Target, L-dopachrome isomerase from Agaricomycetes: MPTLSLTSNIDVTDKFLKKFSEFAAKELGKPESLIMVDYTHNSRLMFKGVLTKPCFLLRIDSLGNITPETNEIYSKAFSDLLTQELGIDYDSGYIIFNDPGKANYGYKSTTFESIPVP

Starting minibinder: GSKKPDPSLSEEEYYALFFALIEELFKAQEELIAIARAALKNGLSEEAIKEYYEAKDQIYERQEELMKEYEEAREEEEEEEEEEEEG

Co-folded model of the target and the binder:
Amino acid sequence: MPTLSLTSNIDVTDKFLKKFSEFAAKELGKPESLIMVDYTHNSRLMFKGVLTKPCFLLRIDSLGNITPETNEIYSKAFSDLLTQELGIDYDSGYIIFNDPGKANYGYKSTTFESIPVP
Amino acid sequence: GSKKPDPSLSEEEYYALFFALIEELFKAQEELIAIARAALKNGLSEEAIKEYYEAKDQIYERQEELMKEYEEAREEEEEEEEEEEEG
Repeated sequence: MPTLSLTSNIDVTDKFLKKFSEFAAKELGKPESLIMVDYTHNSRLMFKGVLTKPCFLLRIDSLGNITPETNEIYSKAFSDLLTQELGIDYDSGYIIFNDPGKANYGYKSTTFESIPVP
Repeated sequence: GSKKPDPSLSEEEYYALFFALIEELFKAQEELIAIARAALKNGLSEEAIKEYYEAKDQIYERQEELMKEYEEAREEEEEEEEEEEEG
């Protein structure tokens, strides 16, 4: 049930997006069929007051696996991927982690809180 | 009248099965969190990180398998419904 929103001032290929989705599923430990990747190319994304250096903003909204401990691991893994695949320096963006809560995440005309716990 | 379920599961049974798989996923994530917590206590040593990734890969493979089996059962039911309509 992760939604990953990736914004960058560089464009990406469909091949990268497929790799990113597969990587995210494996890294977050969730089936890829429950992953949503929302990529935005924003040529005006600005970091450190600079428009011309490649940069990124990654938001990960995920249920049940967002903790200080796992986030340390995720931050390294996703930063490494972005450097390896896109050439974006590890210090040229932010990763924001959020667990929205089961009752705040809708799917199949209900929420993830509806699973049989009152 | 109500119609007999197709030879596999009813819509209500598939709905319940999906959320049972989600509950299993949540439980597996709690186990993985405990391993991540232990890894940080060890300063993210190379050995602790390998143990974490081994556990994560096992959980990932199991959850992918379960979700794939669920999706295949749904697709098989759809094919049987189409054959009945054509026949």

All structures and binding effects described here come from computation, and none has been measured.

## Round 1: position 26

Problem: The binder's F26, in helix 1, rests against the target's M1, L63 and K102. What happens on changing F to Y at position 26?

Solution: Computed binding goes down sharply, so the starting design stays. Y26 keeps those neighbors and adds the target's G64, but gains no hydrogen bond. The hydroxyl probably sits poorly in a largely nonpolar site.

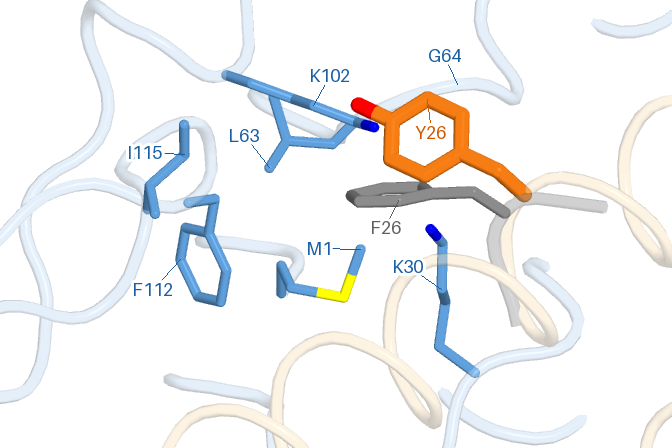
F to Y at position 26 near the target's M1, L63, G64 and K102, with the old side chain gray, the new one orange and target residues blue. In every panel, a dashed line is a polar contact in that particular model; the text follows the consensus of the predictions, so the two can differ.

## Round 2: position 29

Problem: The binder's Q29, in helix 1, hydrogen-bonds to the backbone of the target's G29 and touches K30 and N65. How does Q to D at position 29 fare?

Solution: Predicted affinity is higher, and this becomes the best design so far. D29 gives up the hydrogen bond but forms a salt bridge with the target's K30 and touches G64 and N65. Pairing opposite charges likely outweighs the loss.

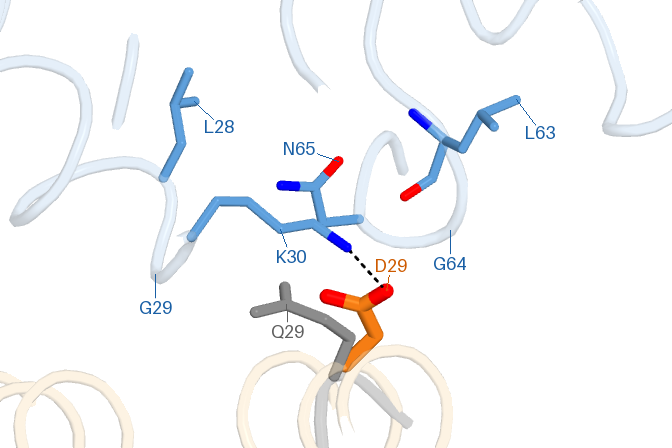
Q to D at position 29, beside the target's G29, K30, G64 and N65.

## Round 3: position 56

Problem: In helix 2, the binder's K56 hydrogen-bonds to the backbone of the target's K26 and touches E27. What does K to R at position 56 do?

Solution: The change is predicted to be beneficial and is carried forward. R56 retains the hydrogen bond and adds a salt bridge with the target's E27. Its broad charged tip can serve both partners, which seems to offset its closeness to the positive K26.

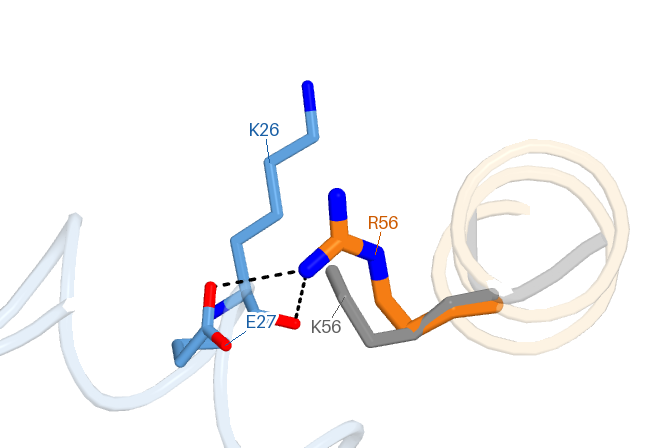
K to R at position 56, with the target's K26 and E27.

## Round 4: position 25

Problem: The binder's L25, in helix 1, lies against the target's M1 and P31. What follows from L to H at position 25?

Solution: The variant ranks worse and is dropped. H25 meets the same residues, so the contacts alone do not explain this. A polar ring may suit these nonpolar neighbors less well than leucine.

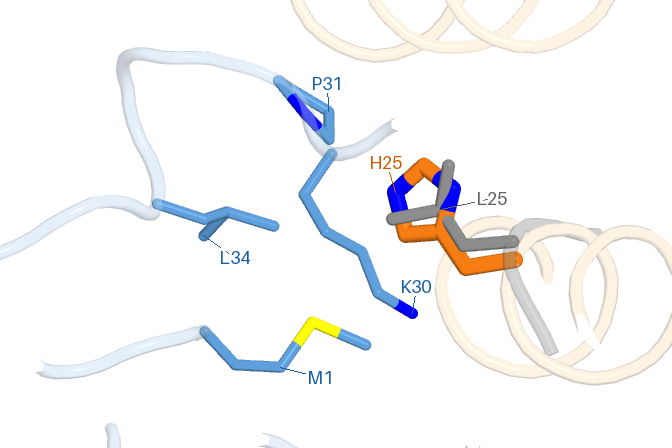
L to H at position 25, near the target's M1 and P31.

## Round 5: position 56

Problem: The binder's R56 engages the backbone of the target's K26 and the charge of E27. What is the effect of R to I at position 56?

Solution: Computed binding goes down, and R56 stays. I56 only grazes those residues. Short and nonpolar, it can form neither the hydrogen bond nor the salt bridge, which probably accounts for the drop.

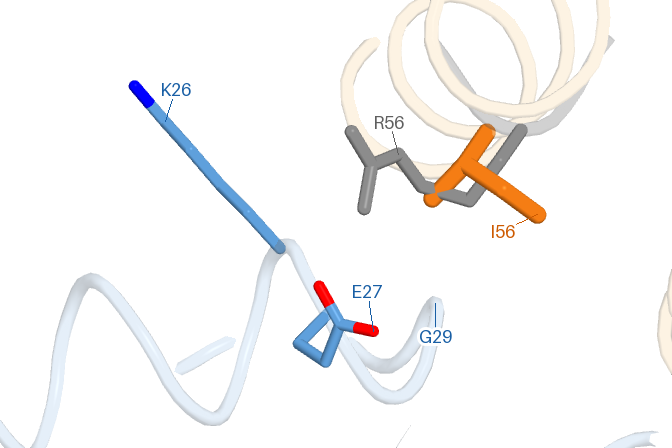
R to I at position 56, facing the target's K26 and E27.

## Round 6: position 26

Problem: The binder's F26 still contacts the target's M1, L63 and K102. How does F to L at position 26 compare?

Solution: Predicted affinity is lower, so F26 remains. L26 reaches the same partners, but may fill the space less fully than a flat aromatic ring.

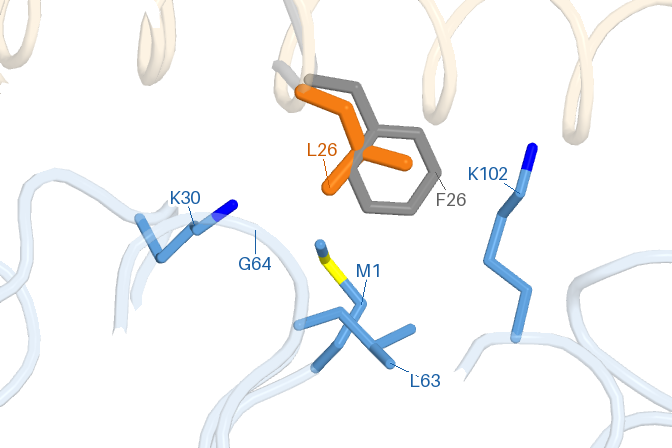
F to L at position 26, among the target's M1, L63 and K102.

## Round 7: position 18

Problem: The binder's F18, in helix 1, nestles against the target's L34, Y107 and K108. What comes of F to Y at position 18?

Solution: This is predicted to be deleterious and is discarded. Y18 loses the target's K108 and only brushes L34 and Y107. Accommodating the hydroxyl may push the ring out of its seat.

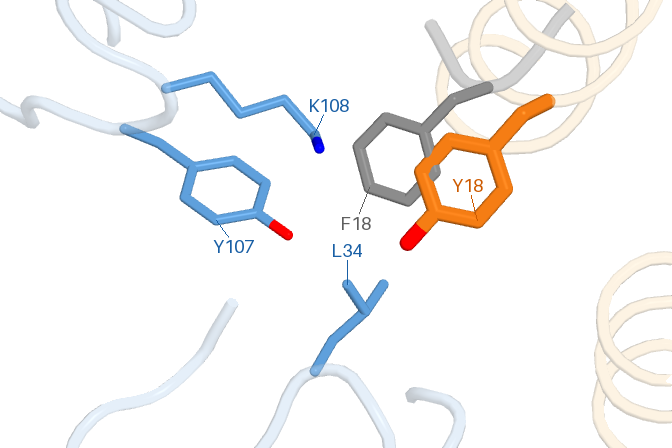
F to Y at position 18, with the target's L34, Y107 and K108.

## Round 8: position 26

Problem: With the binder's F26 set among the target's M1, L63 and K102, what does F to M at position 26 bring?

Solution: It ranks worse and is not kept, although M26 preserves those contacts. Taken with tyrosine and leucine, this suggests that the site favors a rigid ring without a polar tip.

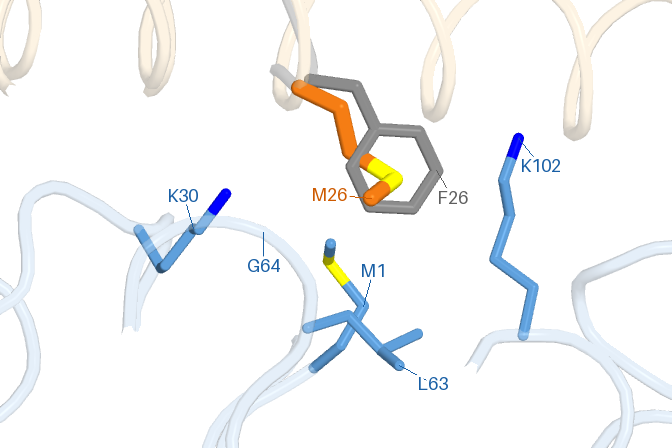
F to M at position 26, beside the target's M1, L63 and K102.

## Round 9: positions 37 and 60

Problem: The binder's R37, in helix 1, forms a salt bridge with the target's E69. Its Y60, in helix 2, covers the target's A25, K26, G29 and K30. What happens with R to M at position 37 plus Y to L at position 60?

Solution: Computed binding goes down steeply, and both changes are dropped. M37 touches the target's E69 without a salt bridge, while L60 no longer reaches A25. Either loss could matter, and this round cannot separate them.

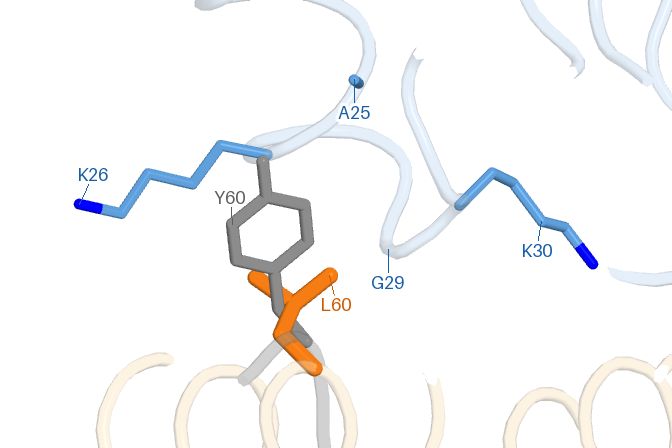
Y to L at position 60, near the target's A25, K26, G29 and K30.

## Round 10: position 29

Problem: The binder's D29 pairs with the target's K30 and touches G64 and N65. How does D to Y at position 29 turn out?

Solution: Predicted affinity is much lower, so D29 stays. Y29 touches the same residues and hydrogen-bonds to the backbone of the target's G29, as glutamine did. The salt bridge is gone, however, and the bulky ring may also crowd these loops.

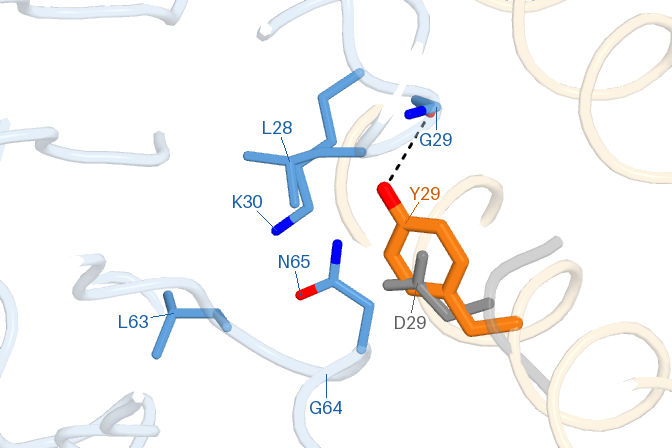
D to Y at position 29, with the target's G29, K30, G64 and N65.

## Round 11: position 57

Problem: The binder's D57, in helix 2, makes only glancing contact with the target's K26. What results from D to W at position 57?

Solution: The change is predicted to be highly damaging and is left behind. W57 lies more closely against the target's K26, while the binder's Y60 loses contact with the target's K30. Removing a negative charge near lysine or disturbing Y60 might contribute, but the contacts do not clearly explain so large a drop.

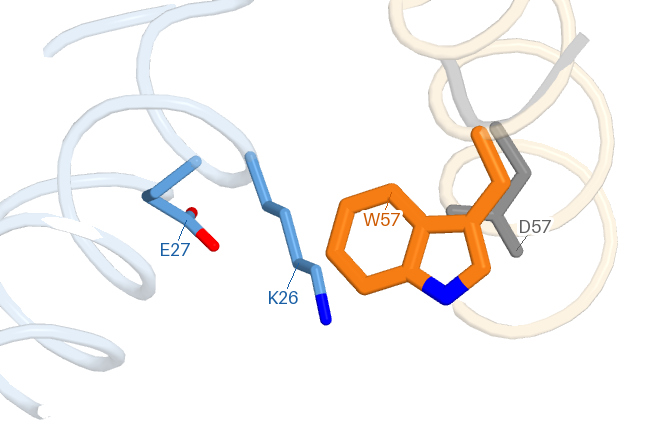
D to W at position 57, near the target's K26 and E27.

## Round 12: position 19

Problem: The binder's F19, in helix 1, contacts the target's K108, F112 and I115. What does F to I at position 19 do?

Solution: The design ranks worse, and F19 is retained. I19 touches the target's I115 and P116 but loses K108 and F112. The smaller, branched side chain probably cannot replace the contact between aromatic rings.

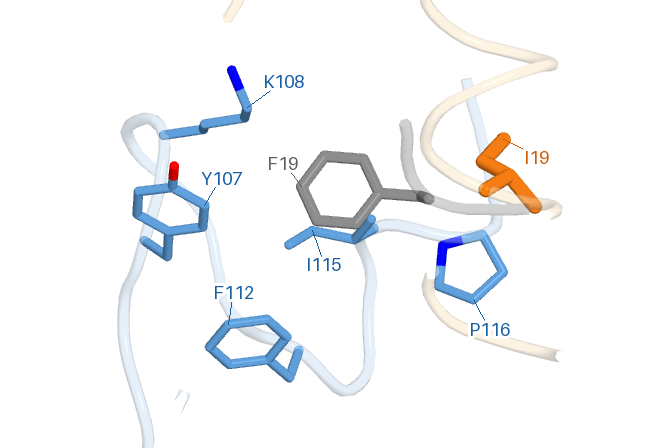
F to I at position 19, among the target's K108, F112, I115 and P116.

## Round 13: positions 44 and 63

Problem: The binder's L44, in a loop, has no stable contact with the target. Its Q63, in helix 2, touches the target's P31. How do L to M at position 44 and Q to F at position 63 fare together?

Solution: Computed binding goes up, and both changes enter the best design so far. M44 reaches the target's I73, and F63 lies against P31. Methionine's reach and an aromatic face against proline are both plausible gains, but neither is tested alone.

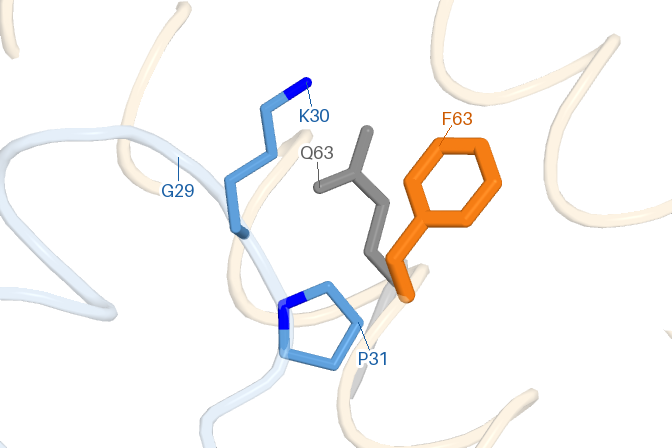
Q to F at position 63, beside the target's P31.

## Round 14: position 56

Problem: The binder's R56 holds the backbone of the target's K26 and pairs with E27. What follows from R to W at position 56?

Solution: The variant ranks far worse, so R56 stays. No reliable binding arrangement emerges, leaving the new contacts unknown. Tryptophan lacks the positive charge and may be too bulky here.

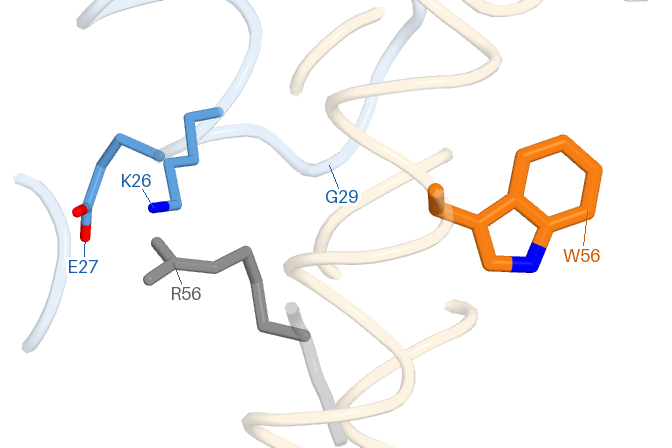
R to W at position 56 near the target's K26 and E27, with the variant overlaid on the earlier design's pose.

## Round 15: position 16

Problem: The binder's A16, in helix 1, touches the target's P116. What is the effect of A to L at position 16?

Solution: It is predicted to be neutral, and A16 is kept. L16 still meets the target's P116, so the extra bulk apparently fits but adds little.

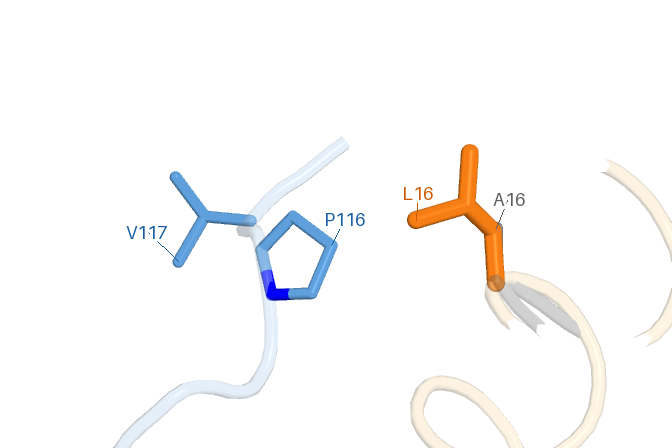
A to L at position 16, with the target's P116 and V117.

## Round 16: positions 16 and 64

Problem: The binder's A16 touches the target's P116. Its E64, in helix 2, contacts the target's P31 and hydrogen-bonds to the backbone of E32, close to that residue's negative charge. What comes of A to L at position 16 with E to Q at position 64?

Solution: The pair is predicted to be tolerated, with no clear gain, and is not adopted. L16 again touches the target's P116. Q64 keeps the hydrogen bond and removes the like-charge pairing, but loses P31. Since L16 alone is neutral, these effects may be small or cancel out.

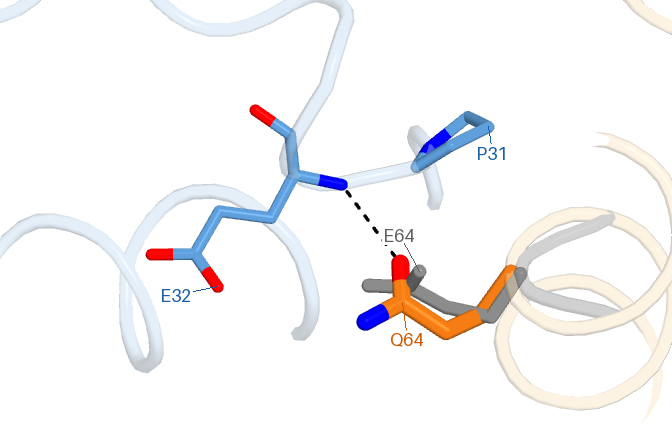
E to Q at position 64, near the target's P31 and E32.

## Round 17: positions 19 and 59

Problem: The binder's F19 now rests on the target's T110 and F112, while its I59, in helix 2, skims the target's G29. What happens with F to Y at position 19 and I to P at position 59?

Solution: Predicted affinity is far lower, and neither change is kept. The complex cannot be modelled with confidence. Proline may disrupt helix 2, and the added hydroxyl may fit poorly, but their effects cannot be separated.

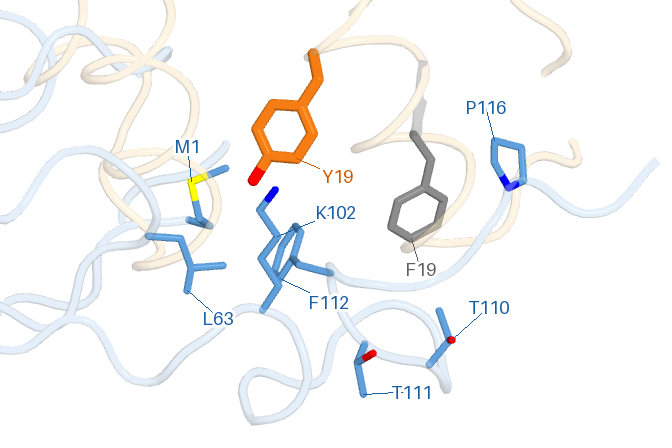
F to Y at position 19 near the target's T110 and F112, with the variant overlaid on the earlier design's pose.

## What the target favors

The best design overall comes from round 13: GSKKPDPSLSEEEYYALFFALIEELFKADEELIAIARAALKNGMSEEAIKEYYEARDQIYERFEELMKEYEEAREEEEEEEEEEEEG

It carries Q to D at position 29, L to M at position 44, K to R at position 56 and Q to F at position 63. It ranks far better than the start, with a confidently predicted interface.

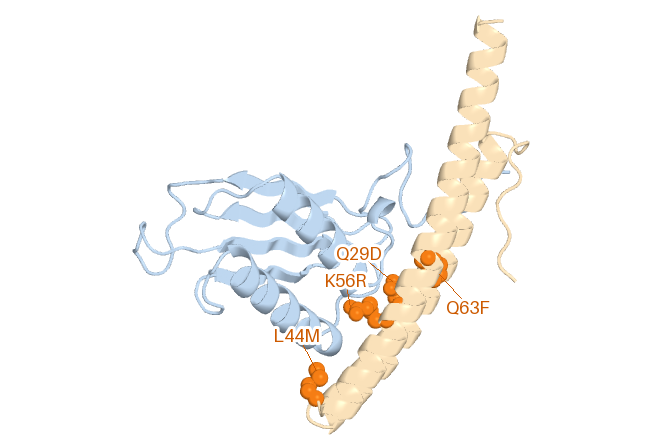
The final complex, with the target pale blue, the binder pale orange and side chains that differ from the start as orange spheres.

The predictions favor nonpolar side chains along the binder's helix 1: F18 against the target's L34 and Y107, F19 against F112, L25 near K30 and P31, and F26 against M1, L63 and K102. They also favor complementary charges, with the binder's D29 meeting the target's K30 and its R56 meeting both E27 and the K26 backbone.

The binder's M44 and F63, against the target's I73 and P31, are supported only as a pair. The same holds for keeping the binder's R37 and Y60, while positions 16 and 64 show some latitude.

In the binder, the predictions argue against tyrosine at 18 or 26, smaller nonpolar residues at 19 or 26, histidine at 25, uncharged replacements at 29 or 56, and tryptophan at 57. Proline within helix 2 is a likely hazard, though it is never tested alone.